# Editing a minibinder against a Streptomycetaceae STAS domain-containing protein

Target, a STAS domain-containing protein from Streptomycetaceae: MLDVAGDLVQGTGPLLHAAVTGALTTHPSPRELLMDLSELRFCDSGGLNALVRAHRHAREAGTELHLLNPTTPVAFLLHLTGMAQVLRVSPDPAAATIHGAAGAP

Starting binder: PSDKEIIGAIRVLLDALVRMVKRLGADIPPKIQKKFIKEAAKFVKDNKLDPKELHTDPKFIRFTRRFLAENGYKEALRKMDALRNAALN

Folding the sequences together gives this model.
């Protein structure tokens, strides 16, 4: 499980890449990599590019990337760009049982 | 839901939209931002959408993309689609 906090933008993308690389080079490589986005307050196109690279990097290692608990603005951008159709994102409504999303009890 | 609740939800999403479009090389000036708020609020009311779910609502996502296309932001939409396509390999 990787915790992503603060801003994910062009300047912070390399930090994400390093963390993903570290998680993927364990032995054996994990089947799934979970990213908790609940503390991610800001993401732009540079941040989305970083997530695309993480997705492709994980996929090359045979690892499925799951994005968990995006904040409302981050989730909106993932859906607006169509990225939610490509990346595994929870909780859109299906993951509301985890209660990490906006509107949780 | 109250008008205040609807507009508050829309403003959160508009802020995210403005920042994204700026990073894609375009600007949404205050006049167009106000237009978005008015049209989005009407859309939410007319379609009885839940303000708490707008960020993932397929109808609201489609409205937002249409608004961008109609107001001169087709290049920003194309760049967004390119990001998705890059993820598909």
């Amino acid at each position: 499980m990787l915790d992503v906090a603060g801003d994910l933008v062009q300047g912070t993308g390399p930090l994400l890449h390093a963390a993903v690389t570290g998680a993927l080079t364990t032995h054996p490589s994990p089947r799934e990599l979970l990213m908790d986005l609940s503390e991610l307050r800001f993401c732009d196109s540079g941040g989305l590019n970083a997530l695309v690279r993480a997705h492709r990097h994980a996929r090359e290692a045979g690892t499925e990337l799951h994005l968990l608990n995006p904040t409302t603005p981050v989730a909106f951008l993932l859906h607006l760009t169509g990225m939610a159709q490509v990346l595994r994102v929870s909780p859109d409504p299906a993951a509301a049982t985890i209660h990490g999303a906006a509107g949780a009890p | 839901p109250s008008d205040k609740e609807i507009i508050g939800a829309i403003r959160v999403l508009l802020d995210a939209l403005v920042r994204m479009v700026k990073r894609l090389g375009a600007d949404i000036p205050p006049k167009i931002q106000k237009k978005f708020i008015k049209e989005a609020a009407k859309f939410v009311k007319d379609n009885k959408l839940d303000p708490k779910e707008l960020h993932t609502d397929p109808k609201f996502i489609r409205f937002t993309r249409r608004f961008l296309a109609e107001n001169g932001y087709k290049e920003a939409l194309r760049k967004m689609d390119a990001l998705r396509n890059a993820a598909l390999n």

Every structure and binding outcome here is computed rather than measured.

## Round 1

With R to L at position 84 and A to S at position 86, predicted binding persists about unchanged. Both sit in binder helix 4. L84 rests against target G82 just as the arginine does. A86 only grazes target V52 and R56, while S86 hydrogen-bonds to R56 through its own backbone, with no evident net benefit. The starting design remains the parent.

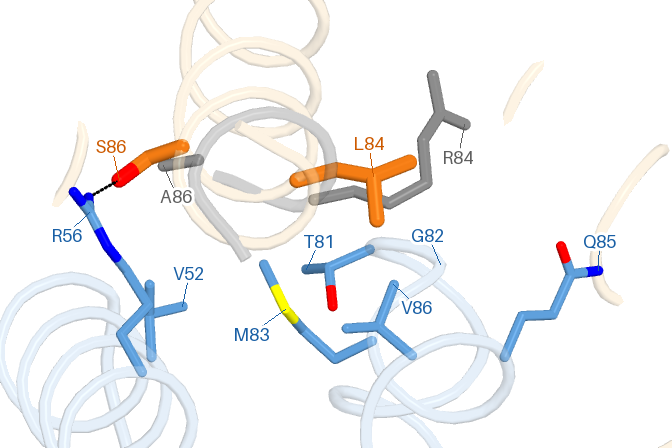
R to L at position 84 and A to S at position 86 near target G82, V52 and R56, with old side chains gray, new ones orange and target residues blue. The close-ups each come from a single predicted structure, whose polar contacts are dashed; the text counts only contacts that most of the models share.

## Round 2

For L to E at position 13 with M to N at position 80, predicted binding seems far weaker than the parent's. Binder L13, in helix 1, normally lies against target F76, and binder M80, in helix 4, against target L80 and T81. The variant has no reliable docked arrangement. Polar groups plausibly suit these greasy contacts poorly, though either edit could be responsible. Neither is kept.

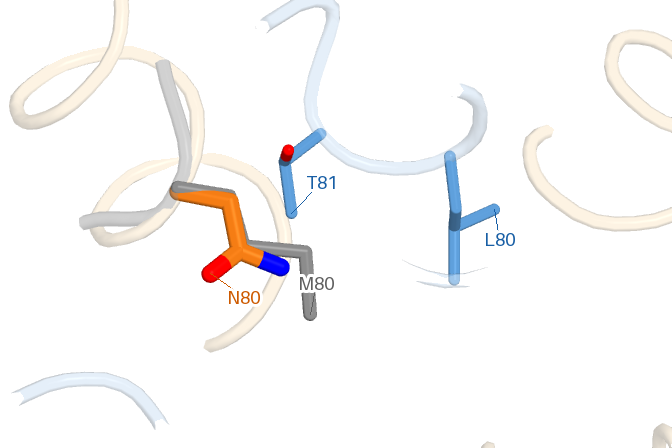
M to N at position 80, with target L80 and T81.

## Round 3

Computed against the parent, H to I at position 55 is strongly negative for binding. This binder loop residue touches target T72 and F76 both before and after, so the contacts don't explain the drop. Histidine's polarity or its unbranched beta carbon may suit the loop better. The histidine stays.

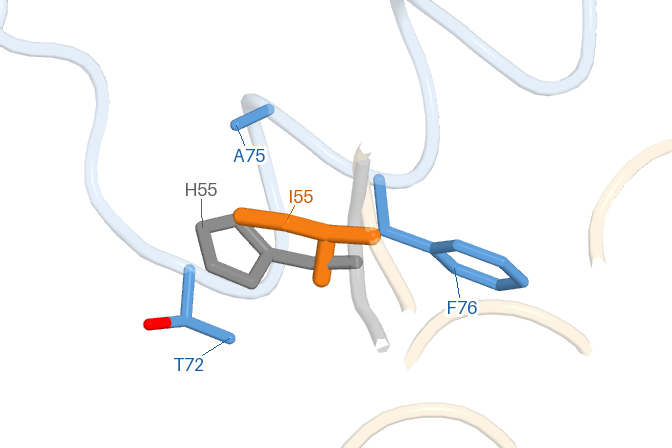
H to I at position 55, with target T72, A75 and F76.

## Round 4

With V to Y at position 12 and A to L at position 87, the binder is expected to bind more tightly. In helix 1, V12 hardly reaches target T72, whereas Y12 packs against T72 and P73. In helix 4, L87 keeps alanine's contacts with target V52 and V86, adds target H55, M83 and L87, and makes a backbone hydrogen bond to target R59.

Both larger side chains appear to fill unused space, although binder A16 loses target L77. The pair goes into the new parent.

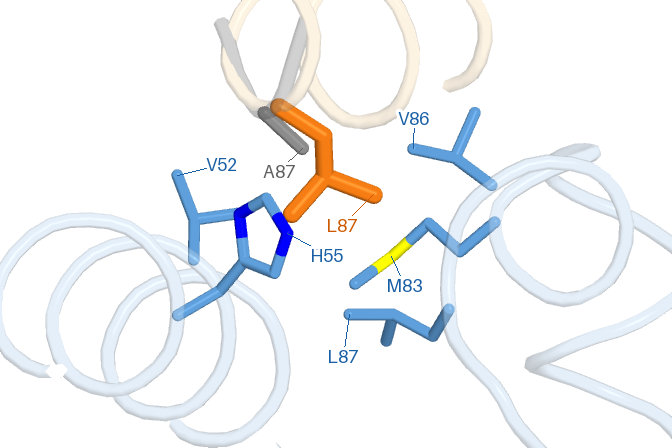
A to L at position 87, with target V52, H55, M83, V86 and L87.

## Round 5

Following F to L at position 60, the target should be bound about as well as by the parent. Binder F60, in helix 3, touches target F76, while the leucine makes no consistent contact. That ring-to-ring contact therefore looks dispensable. The parent is unchanged.

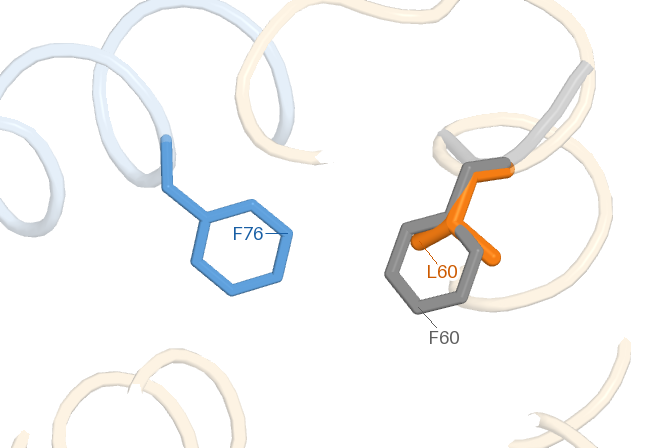
F to L at position 60, with target F76.

## Round 6

For L to A at position 13 with M to K at position 20, we'd expect binding far weaker than the parent's. The variant cannot be placed on the target with confidence. In binder helix 1, L13 normally covers target F76, and M20 lies across target D44, S45, L48 and L77. Alanine may leave a gap, and lysine may push a charge against the leucines. Both edits are dropped.

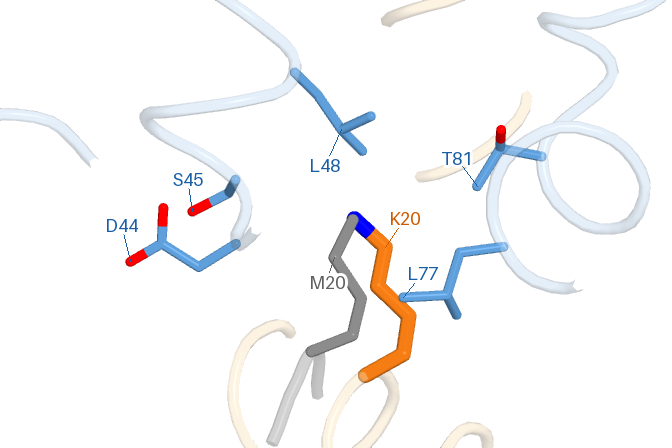
M to K at position 20, with target D44, S45, L48, L77 and T81.

## Round 7

With A to W at position 16, predicted binding improves. The alanine in binder helix 1 touches only target P73, while the broad indole reaches both P73 and F42, probably burying more nonpolar surface.

Binder L83 also gains target M83. The benefit comes even though binder R19, M20 and F60 lose their packing against target F42, D44 and F76, respectively. W16 joins the parent.

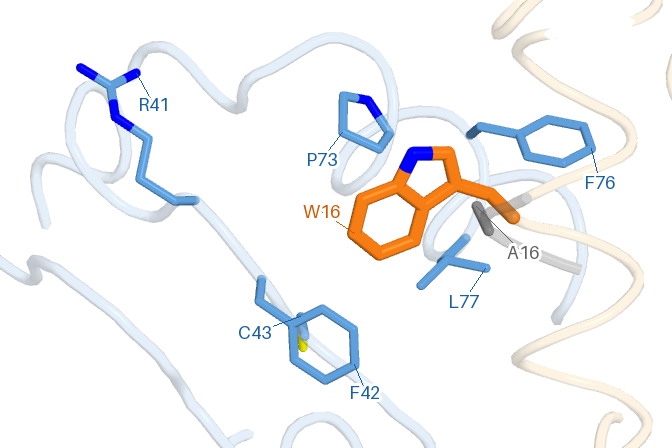
A to W at position 16, with target residues including F42, P73 and L77.

## Round 8

For W to I at position 16 with R to W at position 19, predicted binding seems weaker than the parent's. Binder I16 touches target P73, F76 and L77 but gives up F42. One helical turn along, W19 packs against target F42 and D44, where the arginine only brushes F42. Binder Y12 also loses target P73. Moving the indole along the helix apparently fails to replace what it does at 16, and the parent stands.

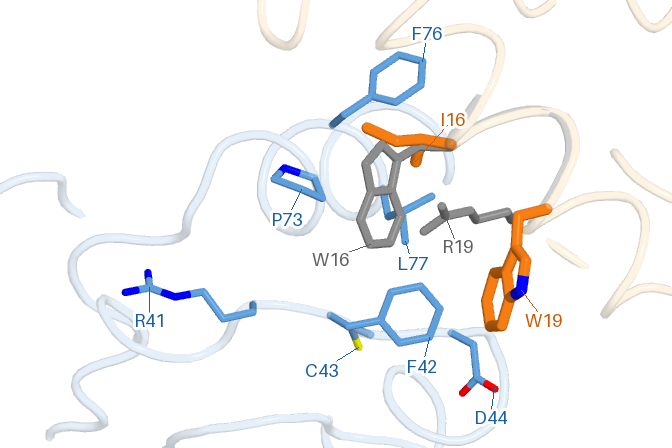
W to I at position 16 and R to W at position 19, with target residues including F42, D44, P73 and L77.

## Round 9

Computed against the parent, Y to E at position 12 with L to A at position 87 is negative for binding. Binder E12 barely reaches target T72 and loses P73. A87 retains only target V52 and V86, giving up the leucine's wider packing and the backbone hydrogen bonds to target H55 and R59. Binder L83 loses target M83 too.

This echoes round 4 in suggesting that bulk helps, again without separating the positions. Y12 and L87 stay in the binder.

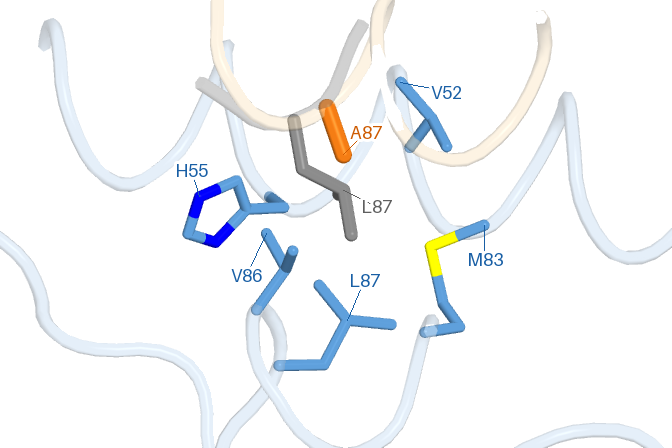
L to A at position 87, with target V52, H55, M83, V86 and L87.

## Round 10

With R to M at position 19 and T to V at position 56, the binder is expected to bind more tightly. Binder M19 settles against target F42 and D44, where the arginine merely skims F42. In the binder loop, swapping threonine's hydroxyl for a methyl keeps target H79 and adds P93.

Elsewhere, binder W16 gains target L77, binder M20 trades target L48 for D44, and binder N89 forms a backbone hydrogen bond to target R59. W19 reaches the same partners as M19 in round 8, so those contacts alone may not account for the gain. Both edits enter the parent.

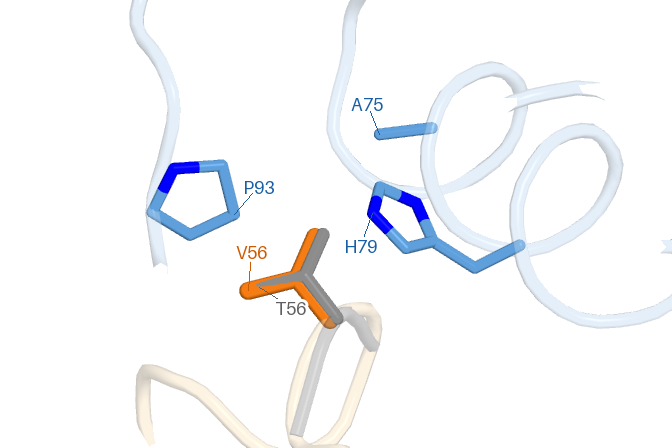
T to V at position 56, with target A75, H79 and P93.

## Round 11

Following L to E at position 13 and M to P at position 19, the target is predicted to be bound far worse than by the parent. Binder E13 still touches target F76, but now sets a carboxylate beside the ring. P19 loses target F42 and D44, and proline may distort helix 1, since it lacks a backbone NH. Consistent with that, binder W16 loses target L77, and binder M20 shifts from target D44 toward L48 and T81. Neither edit is kept.

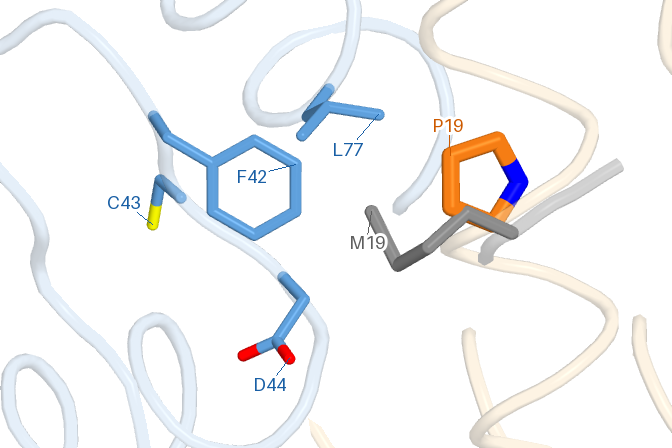
M to P at position 19, with target F42, C43, D44 and L77.

## Round 12

For H to N at position 55 with I to L at position 61, we'd expect binding on par with the parent's. Binder N55 keeps target T72 and F76 and adds a hydrogen bond to the T72 backbone. In helix 3, L61 covers target F76, H79 and L80 just as isoleucine does. Taken with round 3, this hints that position 55 prefers a polar side chain. The parent is retained.

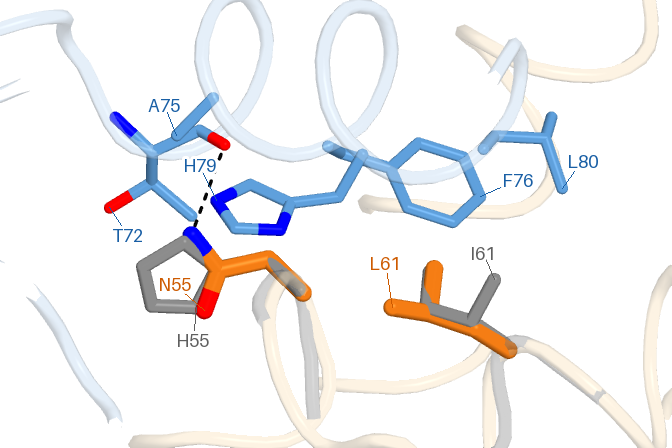
H to N at position 55 and I to L at position 61, with target T72, A75, F76, H79 and L80.

## Round 13

With W to F at position 16 and L to S at position 83, predicted binding deteriorates sharply. The smaller ring of binder F16 keeps target P73 but loses F42 and L77. In helix 4, S83 exchanges leucine's packing against target L48, N49 and M83 for a hydrogen bond to N49. Binder Y12, M19 and M20 shed contacts as well. The new bond seemingly cannot repay the lost packing, and both edits are discarded.

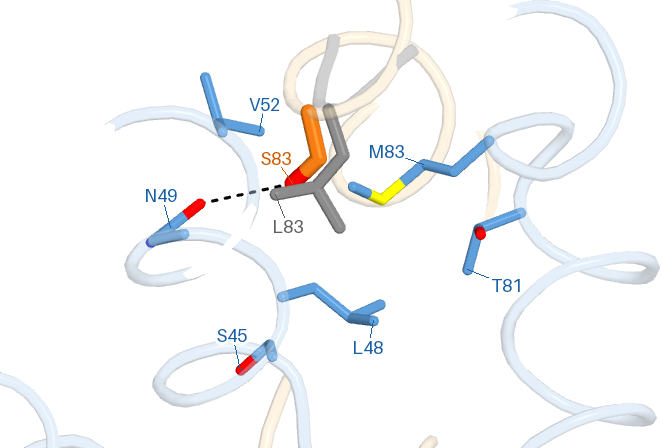
L to S at position 83, with target residues including L48, N49 and M83.

## Round 14

For M to L at position 80, predicted binding seems far weaker than the parent's. The binder's leucine still touches target L80 and T81, but farther away binder W16, M19 and V56 lose target L77, D44 and P93, respectively. A branched side chain may fit less well than slender, flexible methionine and shift the whole binder. The methionine stays.

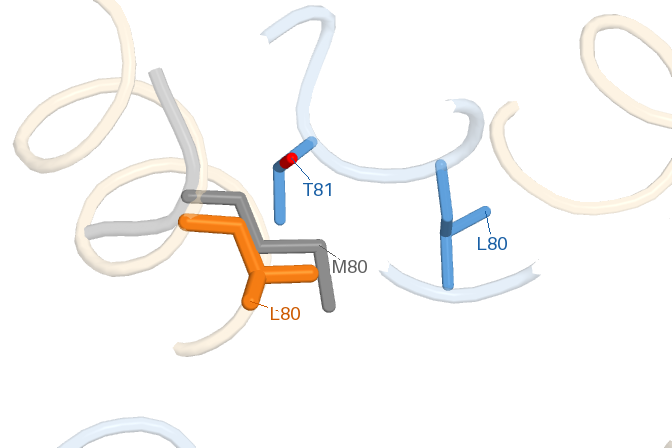
M to L at position 80, with target L80 and T81.

## Round 15

Computed against the parent, L to M at position 17 with R to Y at position 23 is strongly negative for binding. In binder helix 1, M17 packs against target F76, which the leucine only grazes. Y23 touches target F42 and D44 but cannot form arginine's salt bridge to D44. Binder M19 loses D44, while binder M20 gains target L48. The lost charge pair is a likely cause, and the parent stands.

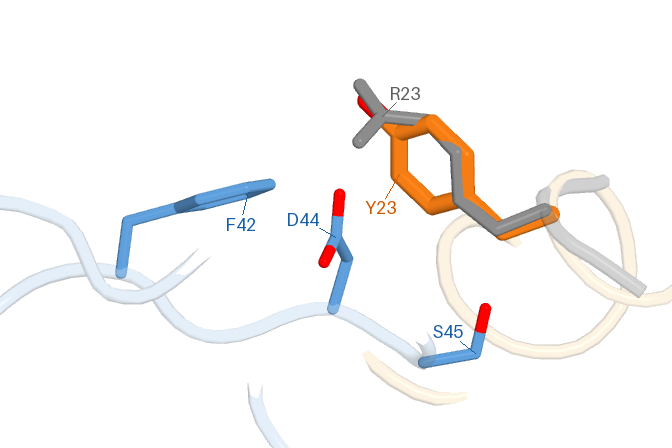
R to Y at position 23, with target F42, D44 and S45.

## Round 16

With R to Y at position 23 alone, the binder is expected to bind far less tightly. Binder Y23 lies against target D44 and S45, and binder M20 again gains target L48, but the salt bridge is gone. This edit is enough for a large loss without M17, suggesting that packing cannot substitute for a positive charge beside D44. R23 stays.

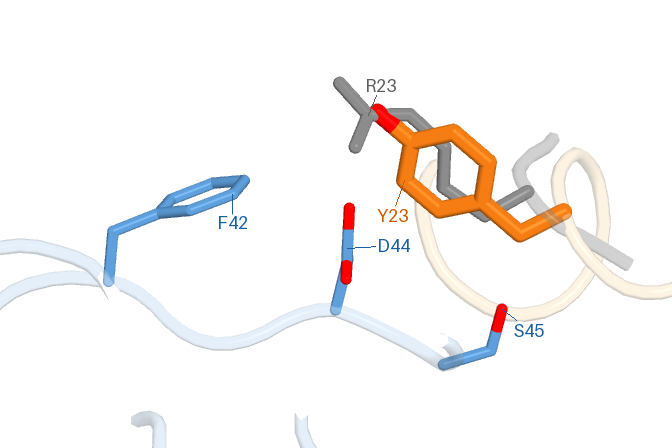
R to Y at position 23 alone, with target F42, D44 and S45.

## What this target wants

The best design comes from round 10 and carries Y12, W16, M19, V56 and L87. Its modelled interface is confident, and its predicted binding is far better than the starting design's.

Final binder: PSDKEIIGAIRYLLDWLVMMVKRLGADIPPKIQKKFIKEAAKFVKDNKLDPKELHVDPKFIRFTRRFLAENGYKEALRKMDALRNALLN

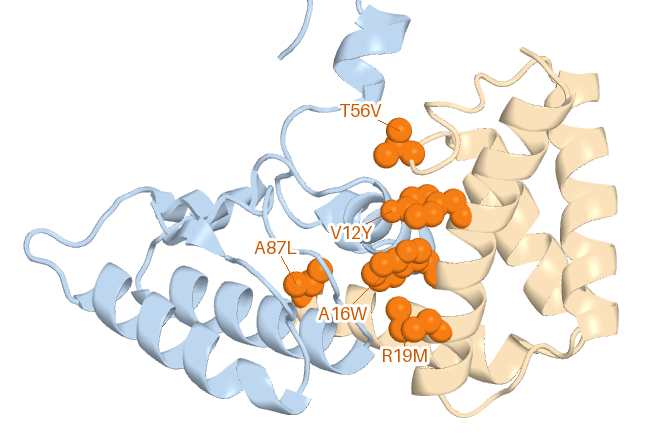
The final complex, with the target pale blue, the binder pale orange and side chains that differ from the start shown as orange spheres.

The predictions favor broad nonpolar coverage with a well-placed charge. On binder helix 1, that means tryptophan at 16 over target F42, P73 and L77, and arginine at 23 paired with target D44. On helix 4, methionine at 80 is preferred against target L80 and T81, where even leucine fares badly.

Evidence from paired edits also favors a large ring at binder position 12, leucines at 13, 83 and 87, methionines at 19 and 20, and valine at 56. Position 55 appears to suit histidine or asparagine, and 61 accepts isoleucine or leucine. Binder positions 60, 84 and 86 tolerate the changes tried.

The predictions argue against isoleucine at 55, proline within helix 1, small or charged replacements at the nonpolar contacts, and trading away the salt bridge for extra packing.